User: The target is enamine/imine deaminase, from bacteria: MEKVGAYSRAVVDGDWVFVSGCGGHDYVTGAISEDVAEQAAQAFRNIASALDKAGAELADVVRISLILSDAADYPKVAPVLRDNLDKVRPACTAWVAPLMDPRMKIEIEVTARHDRQASRS
The binder is an antibody Fv, its chains marked H: and L: and numbered sequentially; unprefixed residues are the target's. Starting reference: VH: EVQLVESGGGLVQPGGSLRLSCAASGFTFSDYYMHWVRQAPGKGLEWVAYIRSDGGRTSYADSVKGRFTISADTSKNTAYLQMNSLRAEDTAVYYCARSEIDPNLYFYYWGQGTLVTVSS VL: DIQMTQSPSSLSASVGDRVTITCRASQSTSGLVAWYQQKPGKAPKLLIYSDNTLHSGVPSRFSGSRSGTDFTLTISSLQPEDFATYYCQQFGLYSRTITFGQGTKVEIK

Structure prediction before any mutation:
């Protein structure tokens, strides 16, 4: 994906970490759940992995963007958002649009600020 | 061949201190997380702490926060656990374990453990 | 922290029996579950990771599954070498902490 699209999974610039949008794919197997809540959970695992490689973690997230293919799915993903971000409470934008893979029901993009005083979680 | 060798266990009085070492070999040390996992006699496993081996982030179980400090020396391929203000309930076999960087931390490799006994 | 409540605490079974061990997470989480086997006097050994993926060299009689916050390890036909204690383990993506279940001791009748 990254080689074809000429982009990075994450970019570190000073204290900032910019993570490319993550879908619900298992990037090893290519599998994707039909359940939007499971796609969201997998997207957060993918985000956490990218942040980890950049020396950051979910507690460092300051902004999140959510793209849903169907607005009716938002209540199904809200518990997953709380599980991962409730104590972080980042700035959030959500909208509805077709996604690049028709199997995708959600794509999640985060921006983090690296903080040497790790989250108080 | 991946090897993790713990050392530094022993008998210590309550309130005392002890430093455990985990010497690692057979892999690029800085590419992993190093963990301490303990097991009290006849009891289950309890995760204690991890460090990202490049000297990065750490995490601690609530039961040891403020008393234990995990560290790593990448030039020696060694992780450490400094244990202060020891209590009887810290008595356990302490295992060193390695996990990879991924969304979930799994312990593919374990040392054989070192016994810490906290007793008057 | 997420608590992992493992049941049963012990069981006795005969060679050839189907054995099921369950862990329940105290709350929903995006983290996946691993299962470990530990024999007396030895370090634990990874059996299953990512809920249901067998680690290399683990016999196919072991399997894992998830339903909501319930996680299950199954041994389809118990063998004499499966006498051991089994632990589930989860990682909190946000909390950055690891939690084990209390363990299940499997004894061969």
């Amino acid at each position: 994906m990254e080689k074809v699209g000429a982009y990075s999974r994450a970019v570190v610039d000073g204290d900032w970490v910019f993570v490319s949008g993550c879908g619900g794919h298992d990037y090893v197997t290519g599998a994707i759940s039909e359940d939007v809540a499971e796609q969201a959970a997998q997207a957060f695992r993918n985000i956490a992995s990218a942040l980890d490689k950049a020396g950051a973690e979910l507690a460092d997230v300051v902004r999140i963007s959510l793209i849903l293919s169907d607005a009716a799915d938002y209540p199904k993903v809200a518990p997953v958002l709380r599980d991962n971000l409730d104590k972080v409470r980042p700035a959030c934008t959500a909208w509805v649009a077709p996604l690049m893979d028709p199997r995708m029901k959600i794509e999640i993009e985060v921006t983090a600020r690296h903080d040497r005083q790790a989250s108080r979680s | 061949e991946v090897q993790l060798v713990e050392s530094g266990g022993g008998l210590v009085q309550p309130g005392g201190s002890l430093r455990l070492s985990c010497a690692a070999s057979g892999f690029t040390f800085s590419d992993y997380y190093m963990h301490w996992v303990r097991q009290a006699p006849g009891k289950g496993l309890e995760w204690v702490a991890y460090i990202r081996s490049d000297g990065g982030r750490t995490s601690y179980a609530d039961s040891v926060k403020g008393r234990f400090t995990i560290s790593a020396d990448t030039s020696k391929n060694t992780a450490y656990l400094q244990m202060n203000s020891l209590r009887a309930e810290d008595t356990a076999v302490y295992y060193c374990a390695r996990s990879e960087i991924d969304p979930n931390l799994y312990f593919y490799y374990w040392g054989q453990g070192t016994l810490v006994t906290v007793s008057s | 922290d997420i608590q992992m409540t493992q049941s049963p605490s012990s069981l006795s079974a005969s060679v050839g029996d189907r054995v099921t061990i369950t862990c329940r997470a105290s709350q929903s989480t995006s983290g996946l579950v691993a299962w470990y086997q530990q024999k007396p006097g030895k370090a634990p050994k990874l059996l299953i990771y990512s809920d249901n993926t067998l680690h290399s060299g683990v016999p196919s009689r072991f399997s894992g599954s998830r339903s909501g916050t319930d996680f299950t390890l199954t041994i389809s036909s118990l063998q004499p070498e499966d006498f051991a204690t089994y632990y589930c383990q989860q990682f909190g993506l946000y909390s950055r902490t690891i939690t084990f279940g209390q363990g299940t001791k499997v004894e061969i009748k």
Structures and outcomes here are all computed, not measured: each verdict reflects how a structure prediction model rates the variant's interface. In the reference, H:Tyr33 in CDR-H1 hydrogen-bonds to Asp52 and packs against it. Would H:tyrosine 33 to arginine make the binder better?

Model: Probably not; it looks unchanged in the predictions, so the reference stays. H:Arg33 forms a salt bridge with Asp52, but L:Arg96 loses its own salt bridge there. The likely reading is that one charge pairing replaces another.

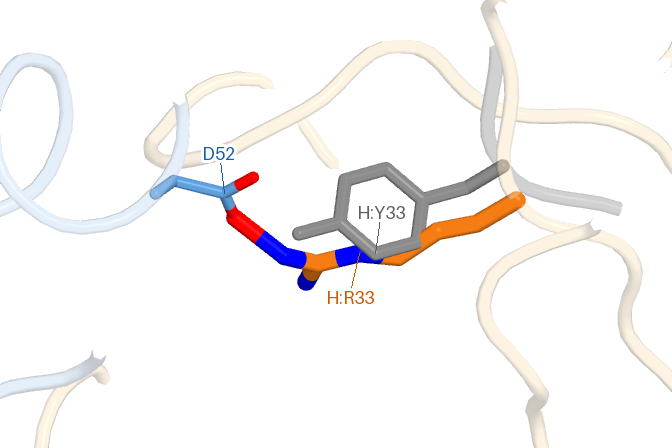
H:tyrosine 33 to arginine beside Asp52, with the old side chain in gray, the new one in orange and the target in blue. Only one of the repeated predictions is pictured each time, with dashes for its possible hydrogen bonds; the text follows the consensus of the predictions, so the two can differ.

User: L:Leu32 in CDR-L1 packs against Arg45. Tag the L:leucine 32 to phenylalanine variant: better, worse or tie?

Model: Tie, as predicted. L:Phe32 still packs against Arg45. Elsewhere, H:Asp102 gains a salt bridge with Lys53, while L:Leu93 loses its packing on Arg45. One nonpolar side chain probably does the job of another here. The reference is unchanged.

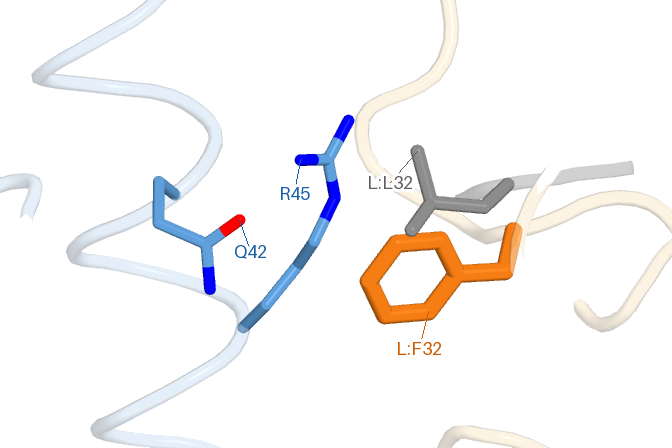
L:leucine 32 to phenylalanine, with Gln42 and Arg45.

User: H:Asn104 in CDR-H3 only grazes Arg45. Is H:asparagine 104 to tryptophan likely to be harmful to binding?

Model: Yes, likely harmful by prediction, so it is not kept. Yet H:Trp104 packs against Arg45, and L:Leu93 adds packing on Ala48. The contacts don't explain the decline; they do show that more contact need not mean a better interface.

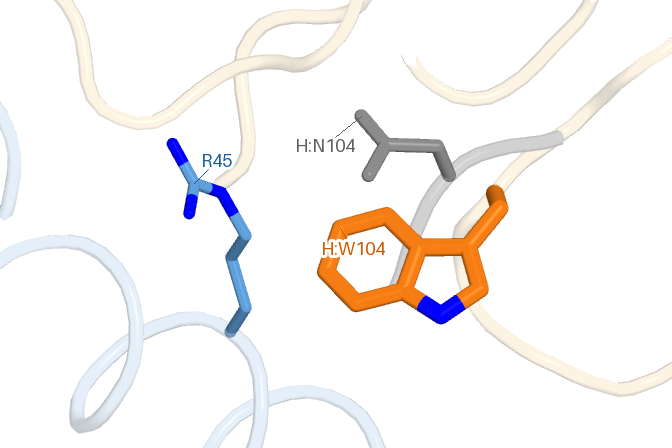
H:asparagine 104 to tryptophan, with Arg45.

User: L:Leu93 in CDR-L3 packs against Phe44 and Arg45. Does the L:leucine 93 to arginine variant gain or lose affinity relative to the reference?

Model: It is predicted to lose affinity, by a large margin, and the reference stands. The model cannot place L:Arg93 with confidence, so its contacts are unknown. A plausible cause is charge: this mutation puts a positive side chain where a nonpolar one met the positive Arg45.

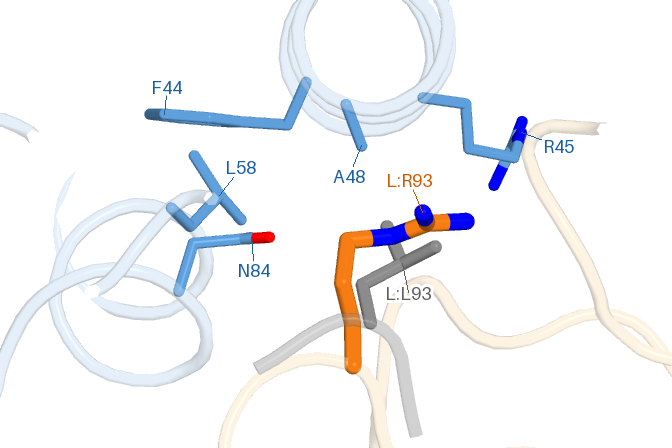
L:leucine 93 to arginine, with Phe44, Arg45, Ala48, Leu58 and Asn84.

User: H:Arg57 in CDR-H2 packs against Glu57 and forms salt bridges with Glu57 and Asp60. Assume H:arginine 57 to aspartate were introduced. Is binding predicted to drop?

Model: Yes, predicted to drop, and severely; the mutation is discarded. H:Asp57 has no reliable modelled position. The reversed charge probably turns attraction to two acidic residues into repulsion.

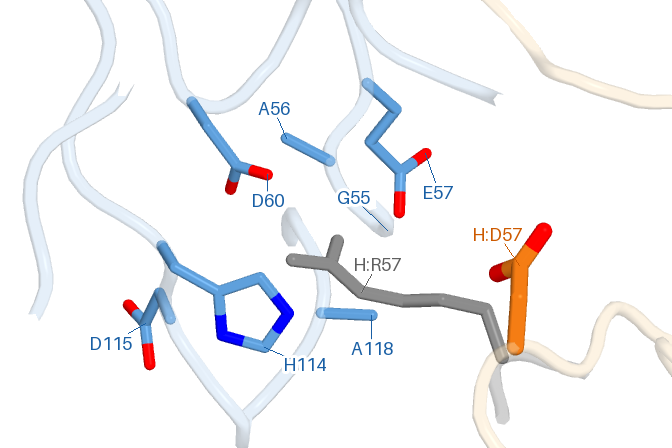
H:arginine 57 to aspartate, laid onto the earlier pose, with Gly55, Ala56, Glu57, Asp60, His114, Asp115 and Ala118.

User: Take the same H:Arg57, with the same contacts. Would H:arginine 57 to glycine make the binder better?

Model: Probably not; it looks worse in the predictions, though the fall is smaller than with aspartate. H:Gly57 makes no steady contact with the target. H:Ile101 also loses its packing on Asp52, and L:Arg96 its salt bridge with Glu57. Glycine adds no opposing charge, but it likely gives up the arginine's attraction. The reference stays.

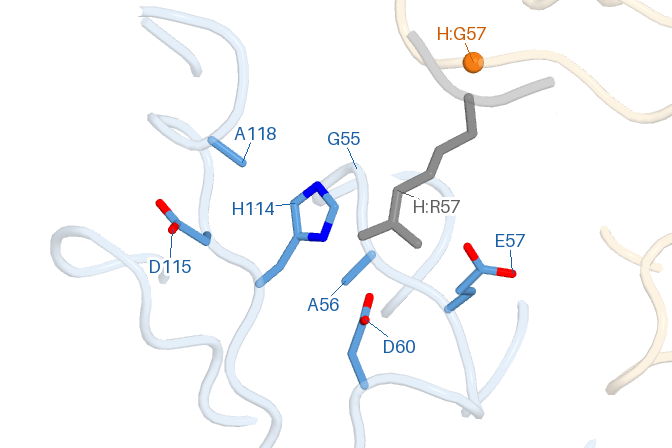
H:arginine 57 to glycine, with Gly55, Ala56, Glu57, Asp60, His114, Asp115 and Ala118.

User: L:Ser30 in CDR-L1 packs against Ala41, hydrogen-bonds to Arg45 through its backbone, and hydrogen-bonds to Asn84. Tag the L:serine 30 to threonine variant: better, worse or tie?

Model: Tie, by prediction. L:Thr30 keeps all those contacts and adds packing on Asn84. Threonine is also small and carries a hydroxyl, which probably explains the easy swap. The reference carries on with serine.

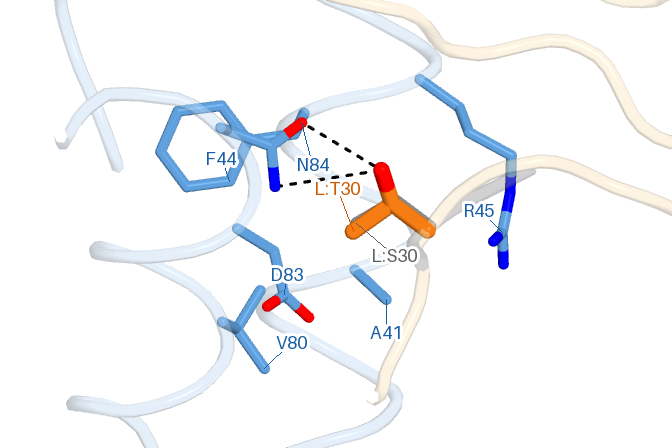
L:serine 30 to threonine, with Ala41, Phe44, Arg45, Val80, Asp83 and Asn84.

User: At that same serine, is L:serine 30 to tyrosine likely to be harmful to binding?

Model: Yes, likely harmful according to the model, and it is dropped. L:Tyr30 has no confidently modelled position. Tyrosine has a hydroxyl too, so its much greater size is the likelier problem, given that threonine is tolerated.

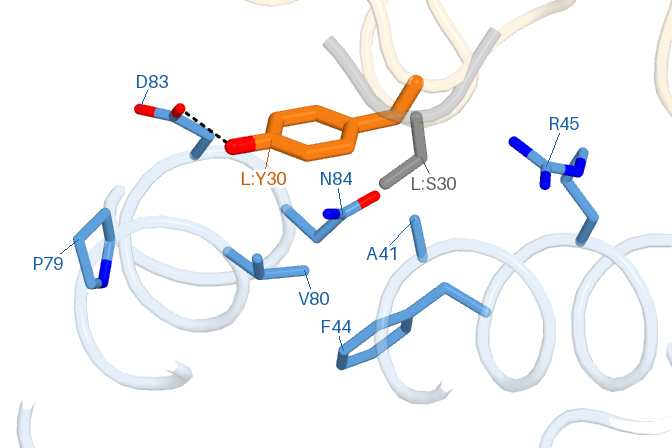
L:serine 30 to tyrosine, with Ala41, Phe44, Arg45, Pro79, Val80, Asp83 and Asn84.

User: L:Arg96 in CDR-L3 forms salt bridges with Asp52 and Glu57 and packs against Glu57. Does the L:arginine 96 to asparagine variant gain or lose affinity relative to the reference?

Model: It is predicted to lose affinity, and heavily, so the arginine remains. The model gives no dependable placement for L:Asn96. Asparagine is neutral and cannot form salt bridges with the two acidic residues, which probably accounts for much of the loss.

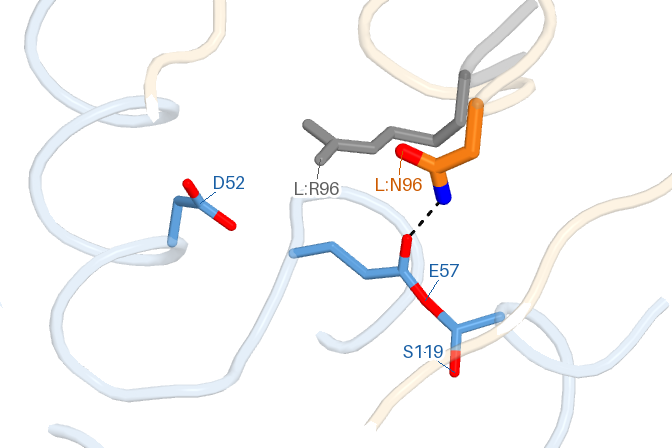
L:arginine 96 to asparagine, with Asp52, Glu57 and Ser119.

User: L:Tyr94 in CDR-L3 packs against Ala59, Lys87 and Val88. Assume L:tyrosine 94 to threonine were introduced. Is binding predicted to drop?

Model: No, it's predicted to rise, and this variant becomes the reference. L:Thr94 gives up those three packing contacts, packs against Leu58 instead, and its side chain hydrogen-bonds to the backbone of Asn84. A small polar side chain may simply suit this spot better than a large aromatic one.

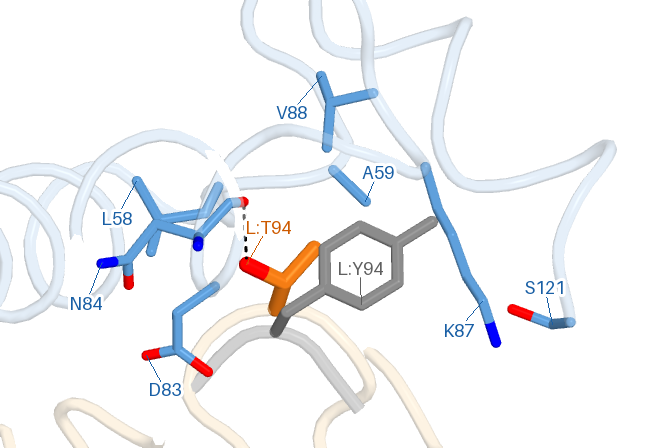
L:tyrosine 94 to threonine, with Leu58, Ala59, Asp83, Asn84, Lys87, Val88 and Ser121.

User: With L:Thr94 in place, H:Gly55 in CDR-H2 has no steady contact with the target. Would H:glycine 55 to phenylalanine make the binder better?

Model: Probably, yes: the predictions favor it, and it is carried forward alongside L:Thr94. H:Phe55 packs against Lys53, Ala54 and Gly55. H:Ile101 now packs on Lys53, and H:Asp102 packs on Ala48 and adds a backbone hydrogen bond to Asp52. In exchange, H:Arg52 loses a hydrogen bond to the backbone of Asp52, and L:Leu93 its packing on Phe44. The gain likely comes from a large nonpolar surface where glycine offered no side chain.

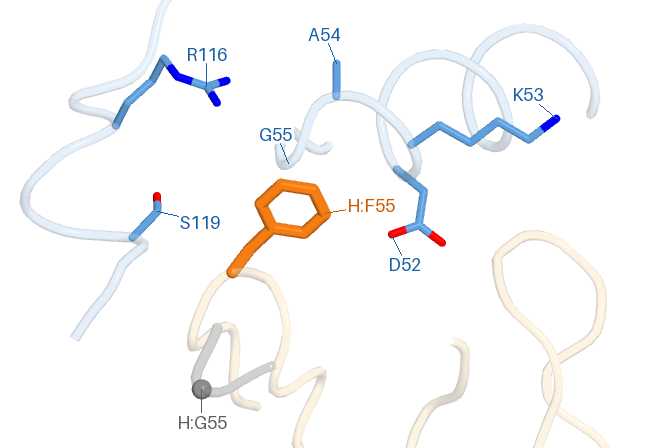
H:glycine 55 to phenylalanine, the old binder laid onto the new pose, with Asp52, Lys53, Ala54, Gly55, Arg116 and Ser119.

User: L:Thr29 in CDR-L1 hydrogen-bonds to Arg45 through its backbone and also hydrogen-bonds to Asp83. Tag the L:threonine 29 to isoleucine variant: better, worse or tie?

Model: Tie, in the model's estimate; the reference keeps threonine. L:Ile29 loses both hydrogen bonds and merely brushes Asp83. The contacts don't show what makes up for that, so those bonds may count for little here.

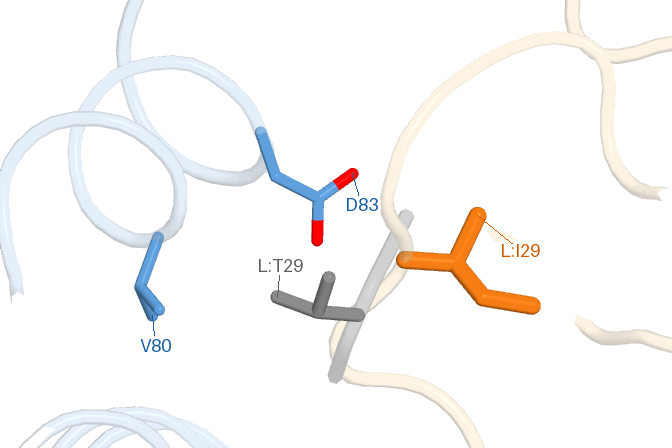
L:threonine 29 to isoleucine, with Val80 and Asp83.

User: H:Tyr50 in CDR-H2 lies at the edge of contact with Glu57. Is H:tyrosine 50 to tryptophan likely to be harmful to binding?

Model: Yes, likely harmful, the predictions suggest, and it is not adopted. H:Trp50 touches Glu57 just as lightly. Around it, H:Phe55 and H:Ile101 lose packing on Lys53, and H:Asp102 on Ala48. H:Pro103 gains Ser49, L:Leu93 gains Phe44 and L:Thr94 gains Leu58. The bulkier ring may disturb its neighbors, but this mixed exchange doesn't settle the cause.

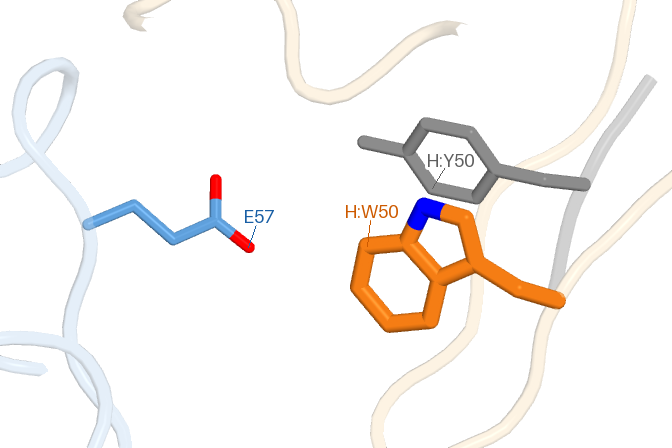
H:tyrosine 50 to tryptophan, with Glu57.

User: In the current reference, L:Leu93 packs against Arg45, Ala48 and Leu58. Does the L:leucine 93 to valine variant gain or lose affinity relative to it?

Model: It is predicted to lose affinity, so leucine stays. L:Val93 keeps only the packing on Leu58. Valine is nonpolar as well, but smaller, and probably cannot cover as much of the surface.

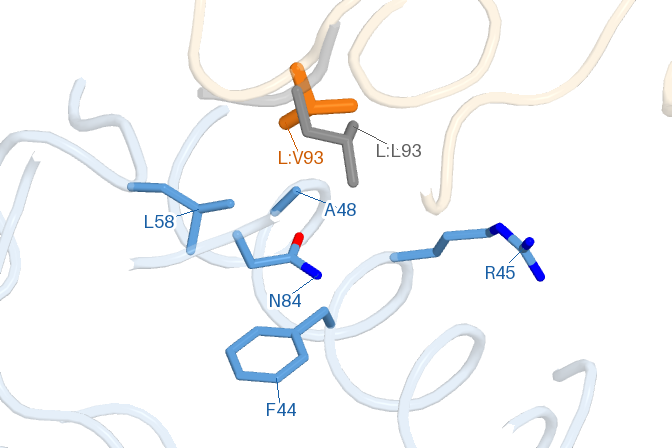
L:leucine 93 to valine, with Phe44, Arg45, Ala48, Leu58 and Asn84.

User: L:Arg96 now packs against Glu57, without a modelled salt bridge. Assume L:arginine 96 to leucine were introduced. Is binding predicted to drop?

Model: Yes, predicted to drop, and by a lot; the arginine is retained. L:Leu96 still packs against Glu57, but H:Arg57 loses both its packing and its salt bridge there, and H:Ile101 loses Lys53. H:Arg52 gains packing on Asp52 and a hydrogen bond to its backbone. As with asparagine, the missing positive charge near acidic residues is the likely fault.

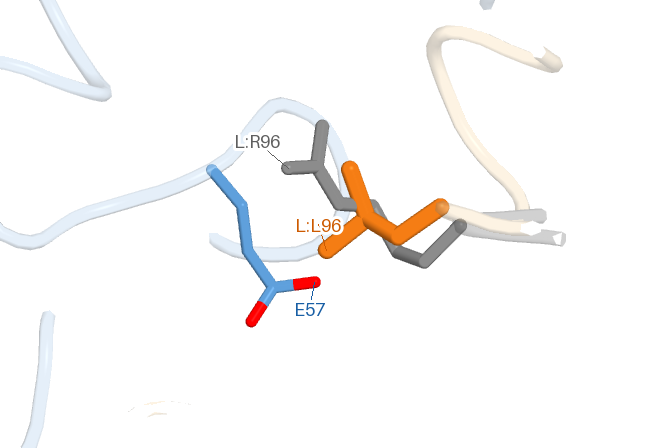
L:arginine 96 to leucine, with Glu57.

User: H:Asp102 in CDR-H3 packs against Ala48 and Asp52 and hydrogen-bonds to Ser49 and Asp52 through its backbone, though its negative charge sits close to that of Asp52. Would H:aspartate 102 to asparagine make the binder better?

Model: Probably not; it looks worse in the predictions, and the reference holds. H:Asn102 keeps the packing and backbone hydrogen bond to Asp52 but loses Ala48 and Ser49. H:Phe55 also loses Lys53, while H:Arg52 regains packing on Asp52 and a hydrogen bond to its backbone, and L:Leu93 regains Phe44. Removing the like charge evidently isn't enough to help, and the contacts leave the reason open.

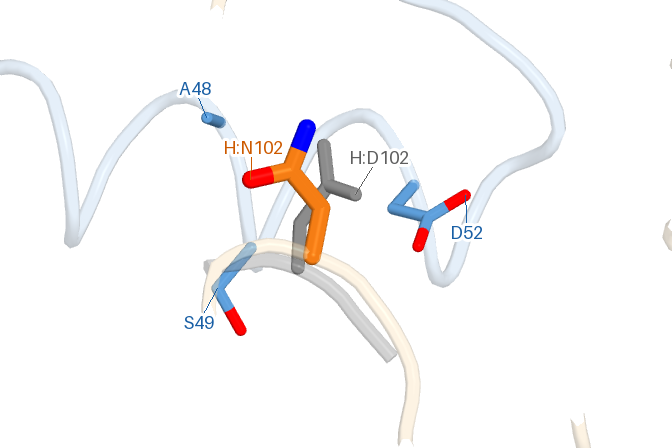
H:aspartate 102 to asparagine, with Ala48, Ser49 and Asp52.

User: H:Pro103 in CDR-H3 packs against Arg45. Tag the H:proline 103 to aspartate variant: better, worse or tie?

Model: Tie, by prediction, so proline stays. H:Asp103 has only a glancing contact with Asp52. H:Phe55 and H:Ile101 lose Lys53, and H:Asp102 loses Ala48, the same three losses seen with H:Trp50. Here, though, H:Asp102 picks up Ser49 and Lys53, and H:Arg52 a hydrogen bond to the backbone of Asp52, which may balance the account.

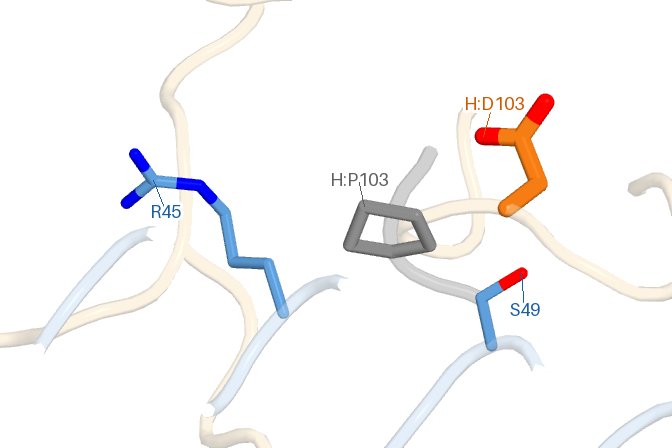
H:proline 103 to aspartate, with Arg45 and Ser49.

User: Which design is the overall best, then?

Model: The reference carrying L:tyrosine 94 to threonine and H:glycine 55 to phenylalanine, predicted to be far better than the starting design. Its sequence: VH: EVQLVESGGGLVQPGGSLRLSCAASGFTFSDYYMHWVRQAPGKGLEWVAYIRSDFGRTSYADSVKGRFTISADTSKNTAYLQMNSLRAEDTAVYYCARSEIDPNLYFYYWGQGTLVTVSS VL: DIQMTQSPSSLSASVGDRVTITCRASQSTSGLVAWYQQKPGKAPKLLIYSDNTLHSGVPSRFSGSRSGTDFTLTISSLQPEDFATYYCQQFGLTSRTITFGQGTKVEIK

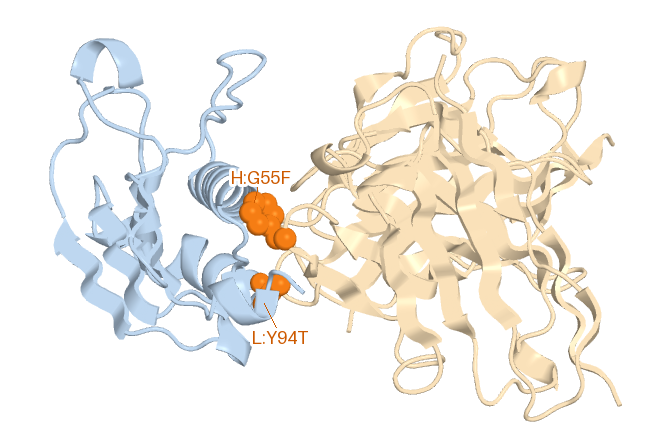
The whole final complex, target in pale blue and binder in pale orange, with the side chains that differ from the start as orange spheres.

User: What does this target want from a binder?

Model: The predictions favor positive charge facing the acidic residues Asp52 and Glu57. Arginine at H:57 and L:96 matters most: every replacement tried at either position is predicted to hurt, whether acidic, neutral or nonpolar. H:Arg52 also pairs with Asp52, but it is untested.

Beside that patch, L:93 wants leucine: valine looks too small and arginine wrongly charged. Phenylalanine at H:55 is favored over glycine, covering Lys53 to Gly55; other large side chains there are untried. Near Asn84, small polar residues do well: threonine beats tyrosine at L:94, and serine or threonine serves at L:30, where tyrosine does not.

H:33, L:32, L:29 and H:103 each tolerate the one change tried. Best avoided are tryptophan at H:50 or H:104 and asparagine at H:102, though the contacts don't make clear why. Added bulk helps at H:55 but not everywhere, so each position needs its own test.